# Design review: a minibinder against FlbT

The target is the flagellum biosynthesis repressor protein FlbT from Alphaproteobacteria.

Target sequence: MTGLVLKLKPNEKVLVNGVLLQNGDRAARIRVRSSNVSILRSRDAISPQDANTPLTRIYYIAQLAMAGQAEPDEAVRQVRDGIDQLSEIFTGHCAQDLSRAHKAAGEGKFFLVMRALKRLFPIEKAMLAQRGGAP

Starting binder: MTFREKTAKKLGISEEELEKLKEELAPKARKIFGFDSKETKEKFEELGVNHEYAWEYAFLSKSPDTYIKFLKEALKSKNKGKTLKEIVKEVR

A model of the two together, with the target as the first chain:
């Protein structure tokens, strides 16, 4: 069963294999029947103001590349440089997610970069919450 | 070129010297940022964060340039008597 169901909010934008679509005025449910489809919903996008940590900055670069607002080769370089800066800090499954993002960027698969990095957002938040001193 | 290689080059030291510098700085940096307790070490390990290097994240949250500036000032002040806390304030 091909079973991914896209739940789209009114006016929500989604990228499907690089094609930008916008939902109408009403919530919609769309069943995705194909298996090798790249999909990014607007709920997965962050604002520029929210790109304020090392991970969210890298995520935002990949997001811009997905939206056609950054040169792909430069986005690859910036994503990989950002991941390199963090490579010693994350361990275990987190390091695996960074490695997946690094490889995905080199393949131009920015949706996989975003997906891998998003799994680390709660961990980054928890780490920063442990700080006791100046920001 | 890796971030470690770039950093060492900007400081004018070897990668081995960079690692030694970071090891010397880490205990005090952890104390300044509140990362020095056994409880915090256990929490970071549970989260998938390397406690040894987590203090670097506080600087990288601003920018890589802030991190390199901190290391430059720390390297200079080994012979000048500035405290690490003073340097942290200056580069933040």
């Amino acid at each position: 069963m091909t079973g991914l169901v896209l739940k789209l909010k009114p006016n929500e934008k989604v990228l499907v294999n690089g094609v930008l679509l916008q939902n109408g005025d009403r919530a919609a449910r769309i069943r995705v029947r194909s298996s090798n489809v790249s999909i990014l919903r607007s709920r997965d996008a962050i604002s520029p103001q929210d790109a304020n940590t090392p991970l969210t900055r890298i995520y935002y670069i990949a997001q811009l590349a997905m939206a056609g607002q950054a040169e792909p080769d430069e986005a690859v370089r910036q994503v990989r440089d950002g991941i390199d800066q963090l490579s010693e800090i994350f361990t275990g499954h987190c390091a695996q997610d960074l490695s997946r993002a690094h490889k995905a960027a080199g393949e131009g698969k920015f949706f996989l970069v975003m997906r891998a990095l998003k799994r680390l957002f709660p961990i980054e938040k928890a780490m920063l919450a442990q700080r006791g001193g100046a920001p | 070129m890796t971030f470690r290689e770039k950093t060492a080059k900007k400081l004018g030291i070897s990668e081995e010297e960079l690692e030694k510098l970071k090891e010397e700085l880490a205990p005090k940096a952890r104390k300044i940022f509140g990362f020095d307790s056994k409880e915090t070490k256990e929490k970071f390990e549970e989260l998938g964060v390397n406690h040894e290097y987590a203090w670097e994240y506080a600087f990288l949250s601003k920018s890589p340039d802030t991190y390199i500036k901190f290391l430059k000032e720390a390297l200079k002040s080994k012979n000048k008597g500035k405290t690490l806390k003073e340097i942290v304030k200056e580069v933040r």

All structures and binding effects here are computed, not measured, and reflect how a prediction model judges the interface.

## The interface rim and the binder's loops

The first mutant is Lys6→Tyr/Arg92→Gln. Binder Lys6, in helix 1, forms a salt bridge with target Asp81, while the terminal Arg92 rests against target Ala134 and Pro135, near the like-charged Arg131. Computed binding stays about level, and the starting binder remains the working design. Tyr6 finds no lasting partner and Gln92 still touches Pro135. Either the salt bridge and the repulsion both matter little, or their removal cancels out.

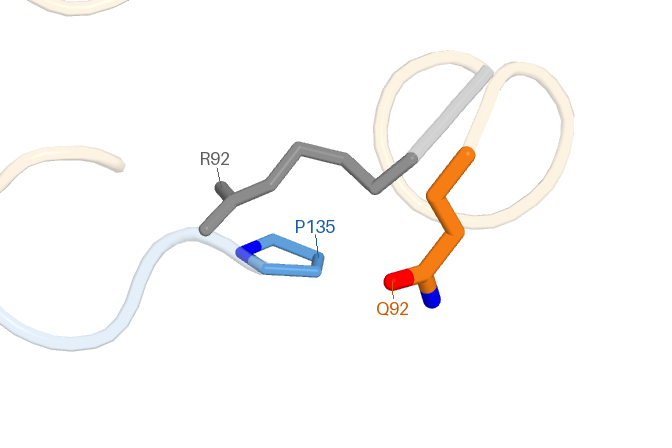
Arg92→Gln by target Pro135, with the old binder laid onto the new pose; the old side chain is gray, the new one orange and the target blue. Each close-up shows one of several predicted models, with close polar atoms joined by dashes; the text goes by what most predictions agree on, which may be fewer bonds.

Phe35→Gly removes a binder loop ring that lies against target Arg131. Predicted binding is essentially unchanged, and the edit is not kept. Glycine makes no steady contact, suggesting that this ring contributes little.

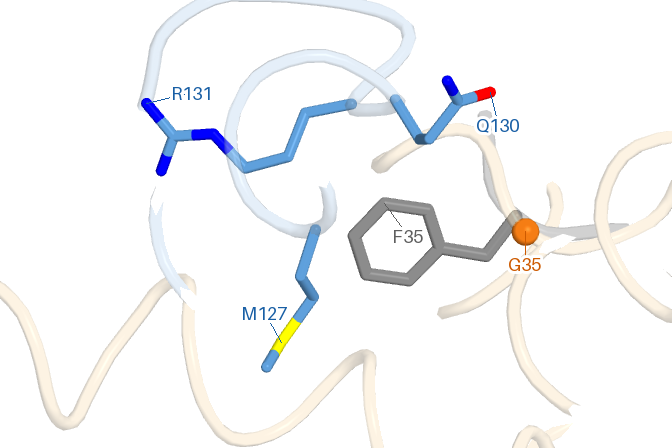
Phe35→Gly with target Met127, Gln130 and Arg131.

Gly48→Val alters a binder loop residue whose backbone hydrogen-bonds to target Thr91. Computed binding goes down sharply. No reliable pose emerges, so the new contacts are unknown. A branched side chain may fit poorly where two backbones approach so closely.

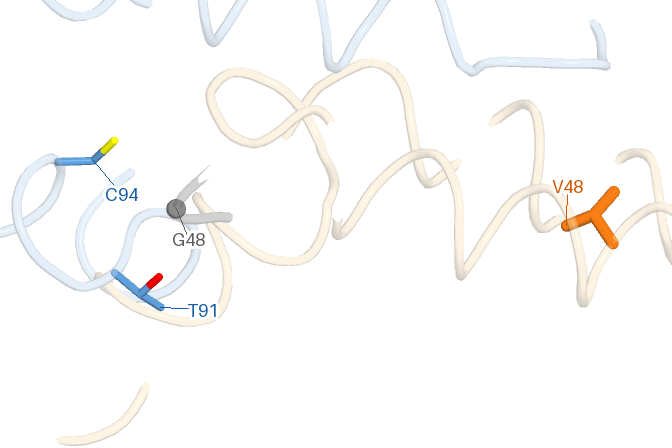
Gly48→Val laid onto the earlier design's pose, with target Thr91 and Cys94.

In binder helix 2, Glu19→His replaces a negative charge close to target Glu88. The prediction hardly moves, and Glu19 stays. His19 has no stable contact, and the repulsion it relieves is probably weak.

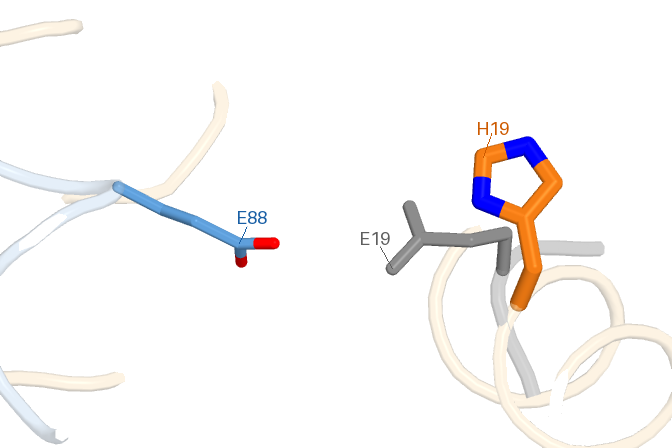
Glu19→His with target Glu88.

## The target's C-terminal tail

Arg92→Phe changes the binder's last residue, which touches target Ala134 and Pro135 near Arg131. The edit is predicted to improve binding and enters the working design. Phe92 lies against target Pro135, as binder Val88 now does. Elsewhere, binder Phe3 gains a backbone hydrogen bond to target Asp84, and binder Lys62 loses one to target Arg57. Since the glutamine mutant also removes the charge, the gain may come from pairing an aromatic ring with proline.

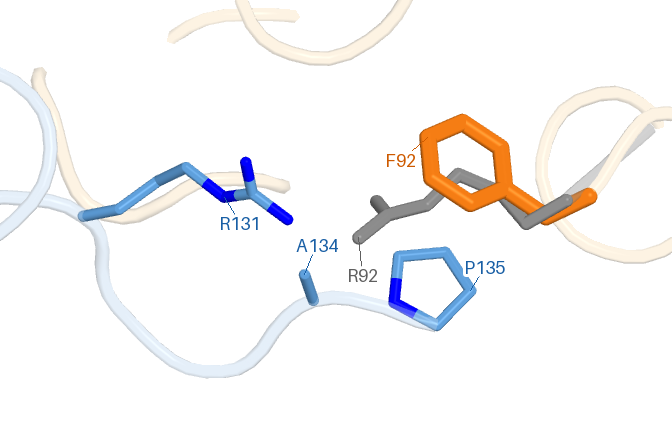
Arg92→Phe with target Arg131, Ala134 and Pro135.

Gly34→Pro edits a binder loop residue that only grazes target Gln130 and Gly132. Computed binding goes down. Pro34 settles against Gly132, but binder Phe33 loses its backbone hydrogen bond to that residue, and binder Val88 leaves target Pro135. Proline's rigidity probably keeps the loop from following the tail.

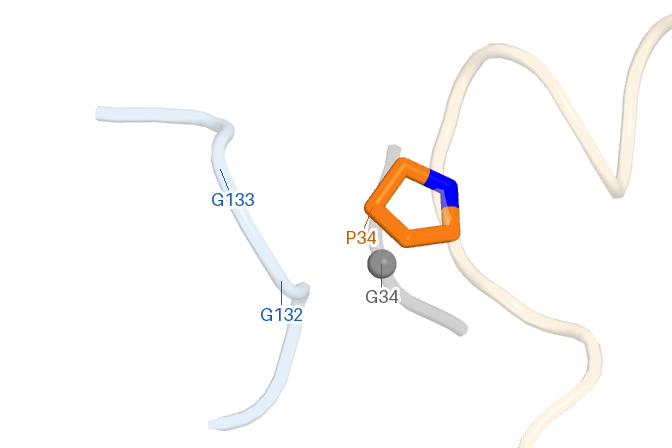
Gly34→Pro with target Gly132 and Gly133.

## The acidic helix and the neighboring hydrophobic patch

Arg4→Ala shortens a binder helix 1 residue that forms a salt bridge with target Glu88. This is predicted to impair binding. Ala4 no longer reaches the target, and binder Phe3 loses both its packing and its hydrogen bond with target Asp84. The salt bridge appears to help seat helix 1 on this acidic surface.

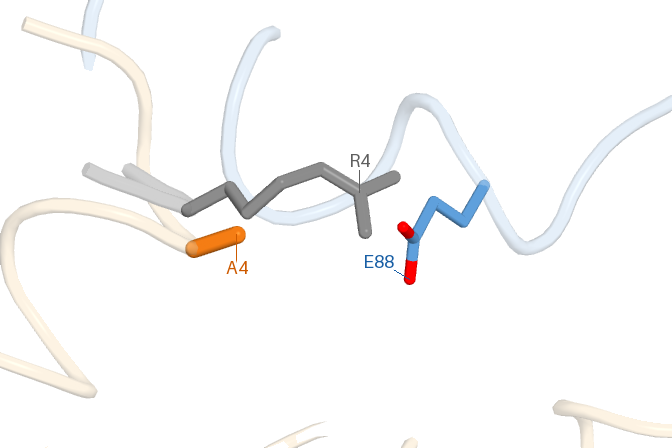
Arg4→Ala with target Glu88.

Phe44→Leu/Val49→Met changes two hydrophobic binder residues: Phe44 in helix 3 covers target Met127 and Gln130, and Val49 in the following loop meets target Phe90 and Met127. Computed binding holds steady, and neither edit is adopted. Met49 keeps both of valine's partners, Leu44 keeps only Met127, and binder Leu47 now reaches Met127 too. The patch seems to accept some reshuffling of nonpolar side chains.

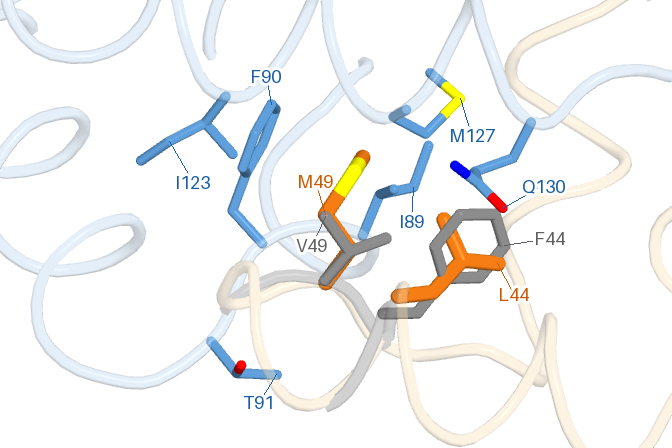
Phe44→Leu/Val49→Met with target Ile89, Phe90, Ile123, Met127 and Gln130.

Lys6→His/Gly48→Val edits the binder's salt bridge to target Asp81 and the glycine bonded to target Thr91. Predicted binding falls steeply. His6 loses the bridge, while Val48 keeps the backbone bonds and touches target Thr91 and His93, and binder Asn50 comes off Thr91. These contacts hardly explain so large a loss, but Val48 is the likely cause, given its effect alone. It may strain the loop.

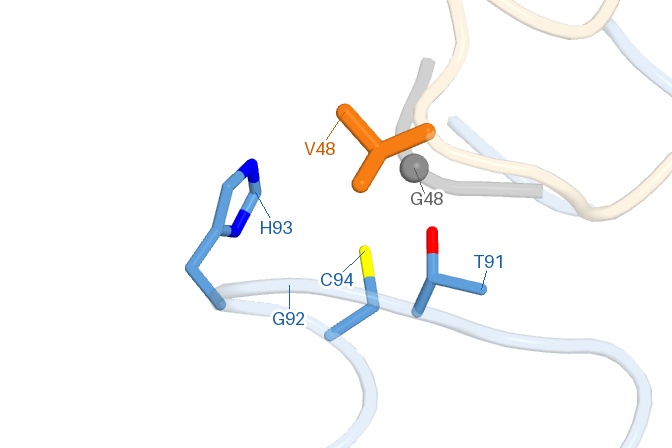
Gly48→Val with target Thr91, Gly92, His93 and Cys94.

Ser61→Pro falls in binder helix 4, at a residue joined to target Arg57 by a backbone hydrogen bond. The edit is predicted to impair binding severely. The bond survives and Pro61 adds contact with target Pro54, though binder Asn50 leaves target Thr91. The cost may lie in the helix itself, since proline cannot donate a helical hydrogen bond, or in crowding a site suited to a small residue.

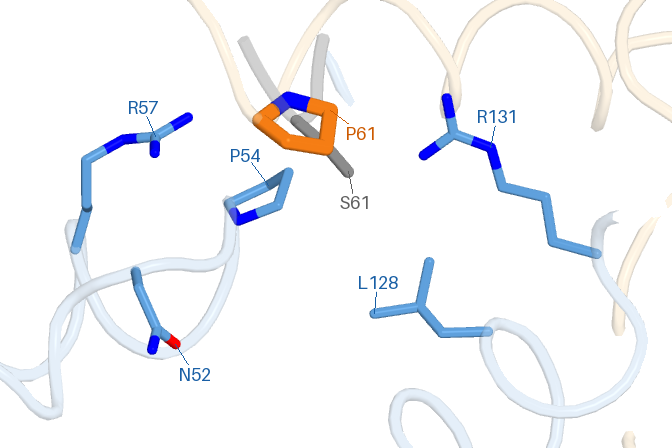
Ser61→Pro with target Asn52, Pro54, Arg57, Leu128 and Arg131.

Val49→Phe enlarges the binder side chain that meets target Phe90 and Met127. Computed binding drops by a wide margin. The ring also reaches target Ile89, Ile123 and Glu124, but binder Lys22 loses its salt bridge to target Glu88, and binder Asn50 its contact with target Thr91. A rigid ring is probably too bulky here, gaining contacts at the expense of the surrounding fit.

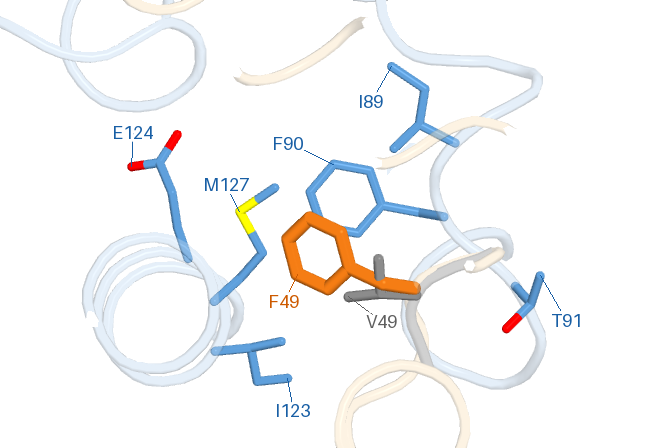
Val49→Phe with target Ile89, Phe90, Ile123, Glu124 and Met127.

Lys22→His replaces the binder helix 2 lysine that pairs with target Glu88. Binding is predicted to weaken. His22 makes no lasting contact, and binder Phe3 loses its hydrogen bond to target Asp84. Shorter and mostly uncharged, histidine is presumably a poor substitute in a salt bridge.

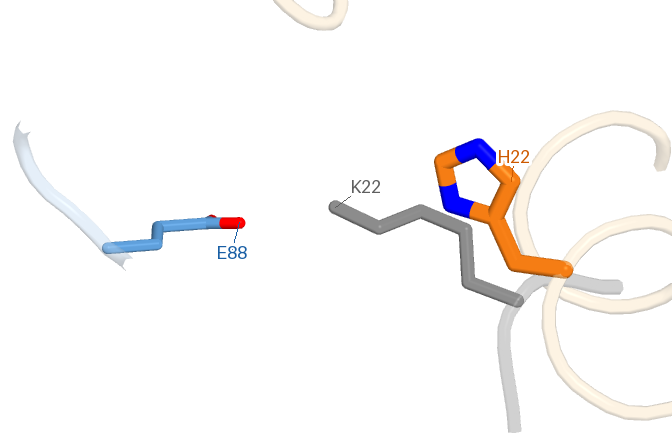
Lys22→His with target Glu88.

In Lys41→Tyr/Ser61→Phe, binder Lys41 in helix 3 has no steady partner, and Ser61 has its backbone bond to target Arg57. Computed binding goes far down. The pose shifts and neither new ring engages the target. Binder Phe33 lets go of target Gly132 and Pro135, and binder Val49 leaves target Phe90. Bulk at position 61 is a plausible cause, although the edits are not separated.

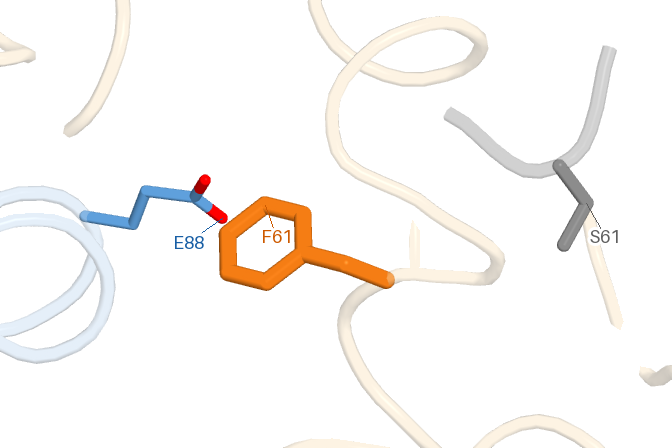
Ser61→Phe with target Glu88, the old binder laid onto the new pose.

## Along the target's Ile123–Gln130 helix

Thr40→Leu changes a binder helix 3 residue that just brushes target Gln130. There is no clear change in computed binding, so Thr40 remains. Leu40 makes fuller contact with Gln130, while binder Phe33 loses its backbone bond to target Gly132, perhaps an even trade.

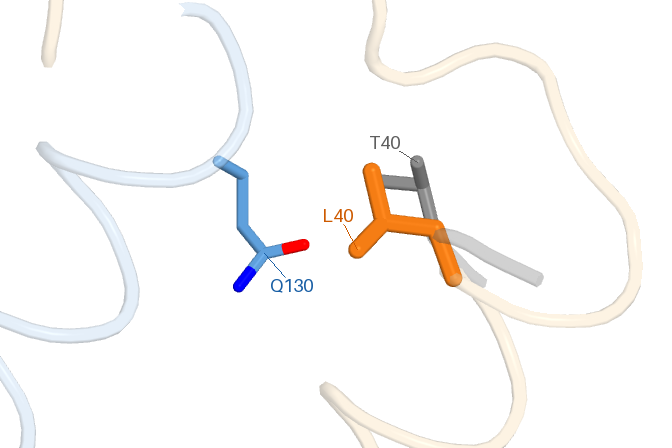
Thr40→Leu with target Gln130.

Further along that binder helix, Leu47→Phe replaces a residue resting on target Ile123 and Ala126. Predicted binding is much the same, and leucine is retained. Phe47 touches the same residues, so this site seems to have room for a ring without rewarding it.

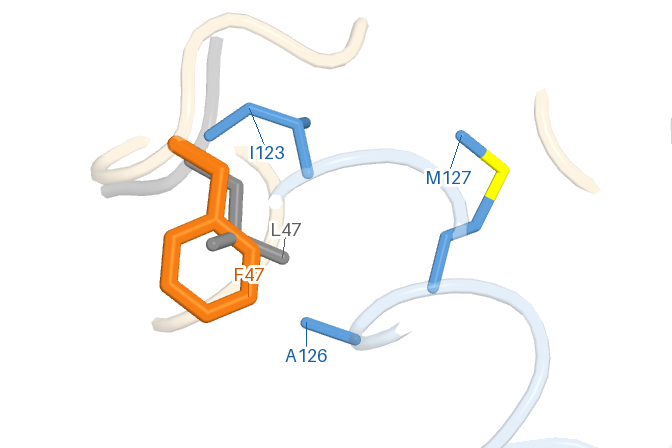
Leu47→Phe with target Ile123, Ala126 and Met127.

Val49→Ile/His51→Tyr changes the binder valine against target Phe90 and Met127, along with a helix 4 histidine that has no regular target contact. Computed binding goes up, and both edits join the working design. Ile49 keeps valine's partners and adds target Ile123, while Tyr51 stays off the target. One extra carbon may fill the space without the crowding of a ring, but Tyr51 could also help within the binder, so neither edit can take sole credit.

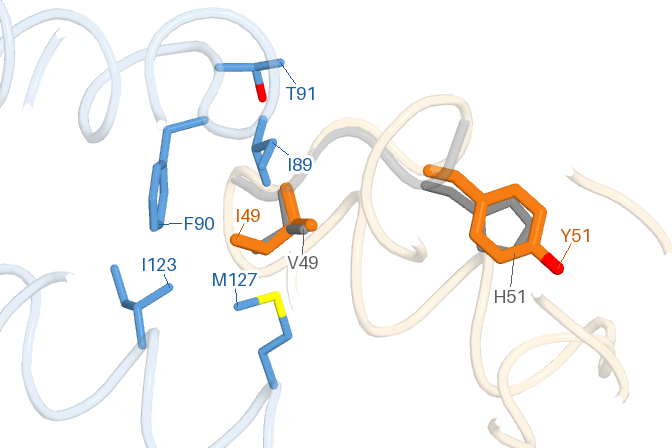
Val49→Ile/His51→Tyr with target Ile89, Phe90, Thr91, Ile123 and Met127.

Tyr57→Phe/Ser61→Phe edits binder helix 4. Tyr57 nestles among target Pro54, Leu86, Ile89, Phe90, Met127 and Leu128 and hydrogen-bonds to target Glu124, while Ser61 bonds to target Arg57. The pair is predicted to impair binding. Phe57 keeps most of the packing but loses Phe90 and the Glu124 bond. Phe61 retains the backbone bond and touches target Thr53, Pro54 and Leu128. The missing hydroxyl, the bulk at position 61, or both could be responsible.

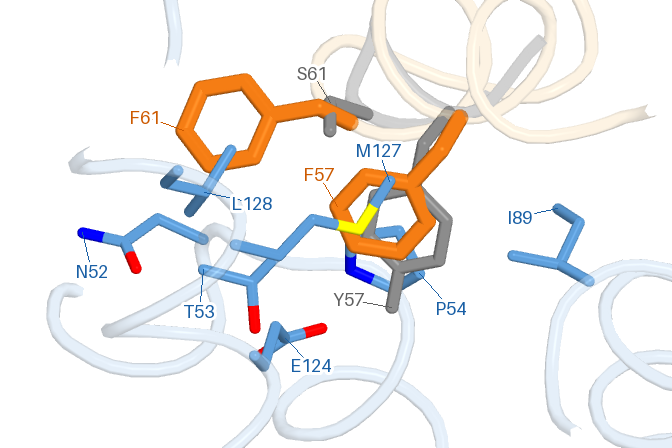
Tyr57→Phe/Ser61→Phe with target Thr53, Pro54, Ile89, Glu124, Met127 and Leu128.

## The whole interface

The best design carries Val49→Ile/His51→Tyr/Arg92→Phe. Its interface is confidently modelled, and its predicted binding is far better than that of the starting binder.

Final binder: MTFREKTAKKLGISEEELEKLKEELAPKARKIFGFDSKETKEKFEELGINYEYAWEYAFLSKSPDTYIKFLKEALKSKNKGKTLKEIVKEVF

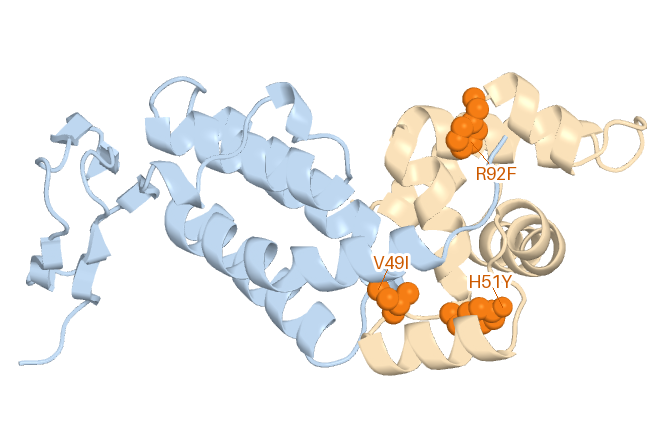
The final complex, with the target pale blue, the binder pale orange and side chains that differ from the start as orange spheres.

The predictions favor a hydrophobic center of carefully matched size. At binder position 49, an aliphatic side chain such as isoleucine suits target Phe90, Ile123 and Met127, whereas phenylalanine does not. Binder Tyr57 offers broad packing and a hydrogen bond to target Glu124, and is worth keeping, though it is never edited alone. Binder positions 35, 40, 44 and 47 appear more forgiving.

Around that center, the predictions favor positive charges at binder positions 4 and 22, both facing target Glu88. They also favor phenylalanine at position 92, although it has no steady target contact in the final model, leaving its role uncertain.

Where the binder's backbone approaches the target, the predictions prefer small residues: Gly48 at target Thr91, Gly34 beside target Gly132, and Ser61 at target Arg57. They argue against valine at 48, proline at 34 or 61, and probably a large ring at 61, even when these add contacts.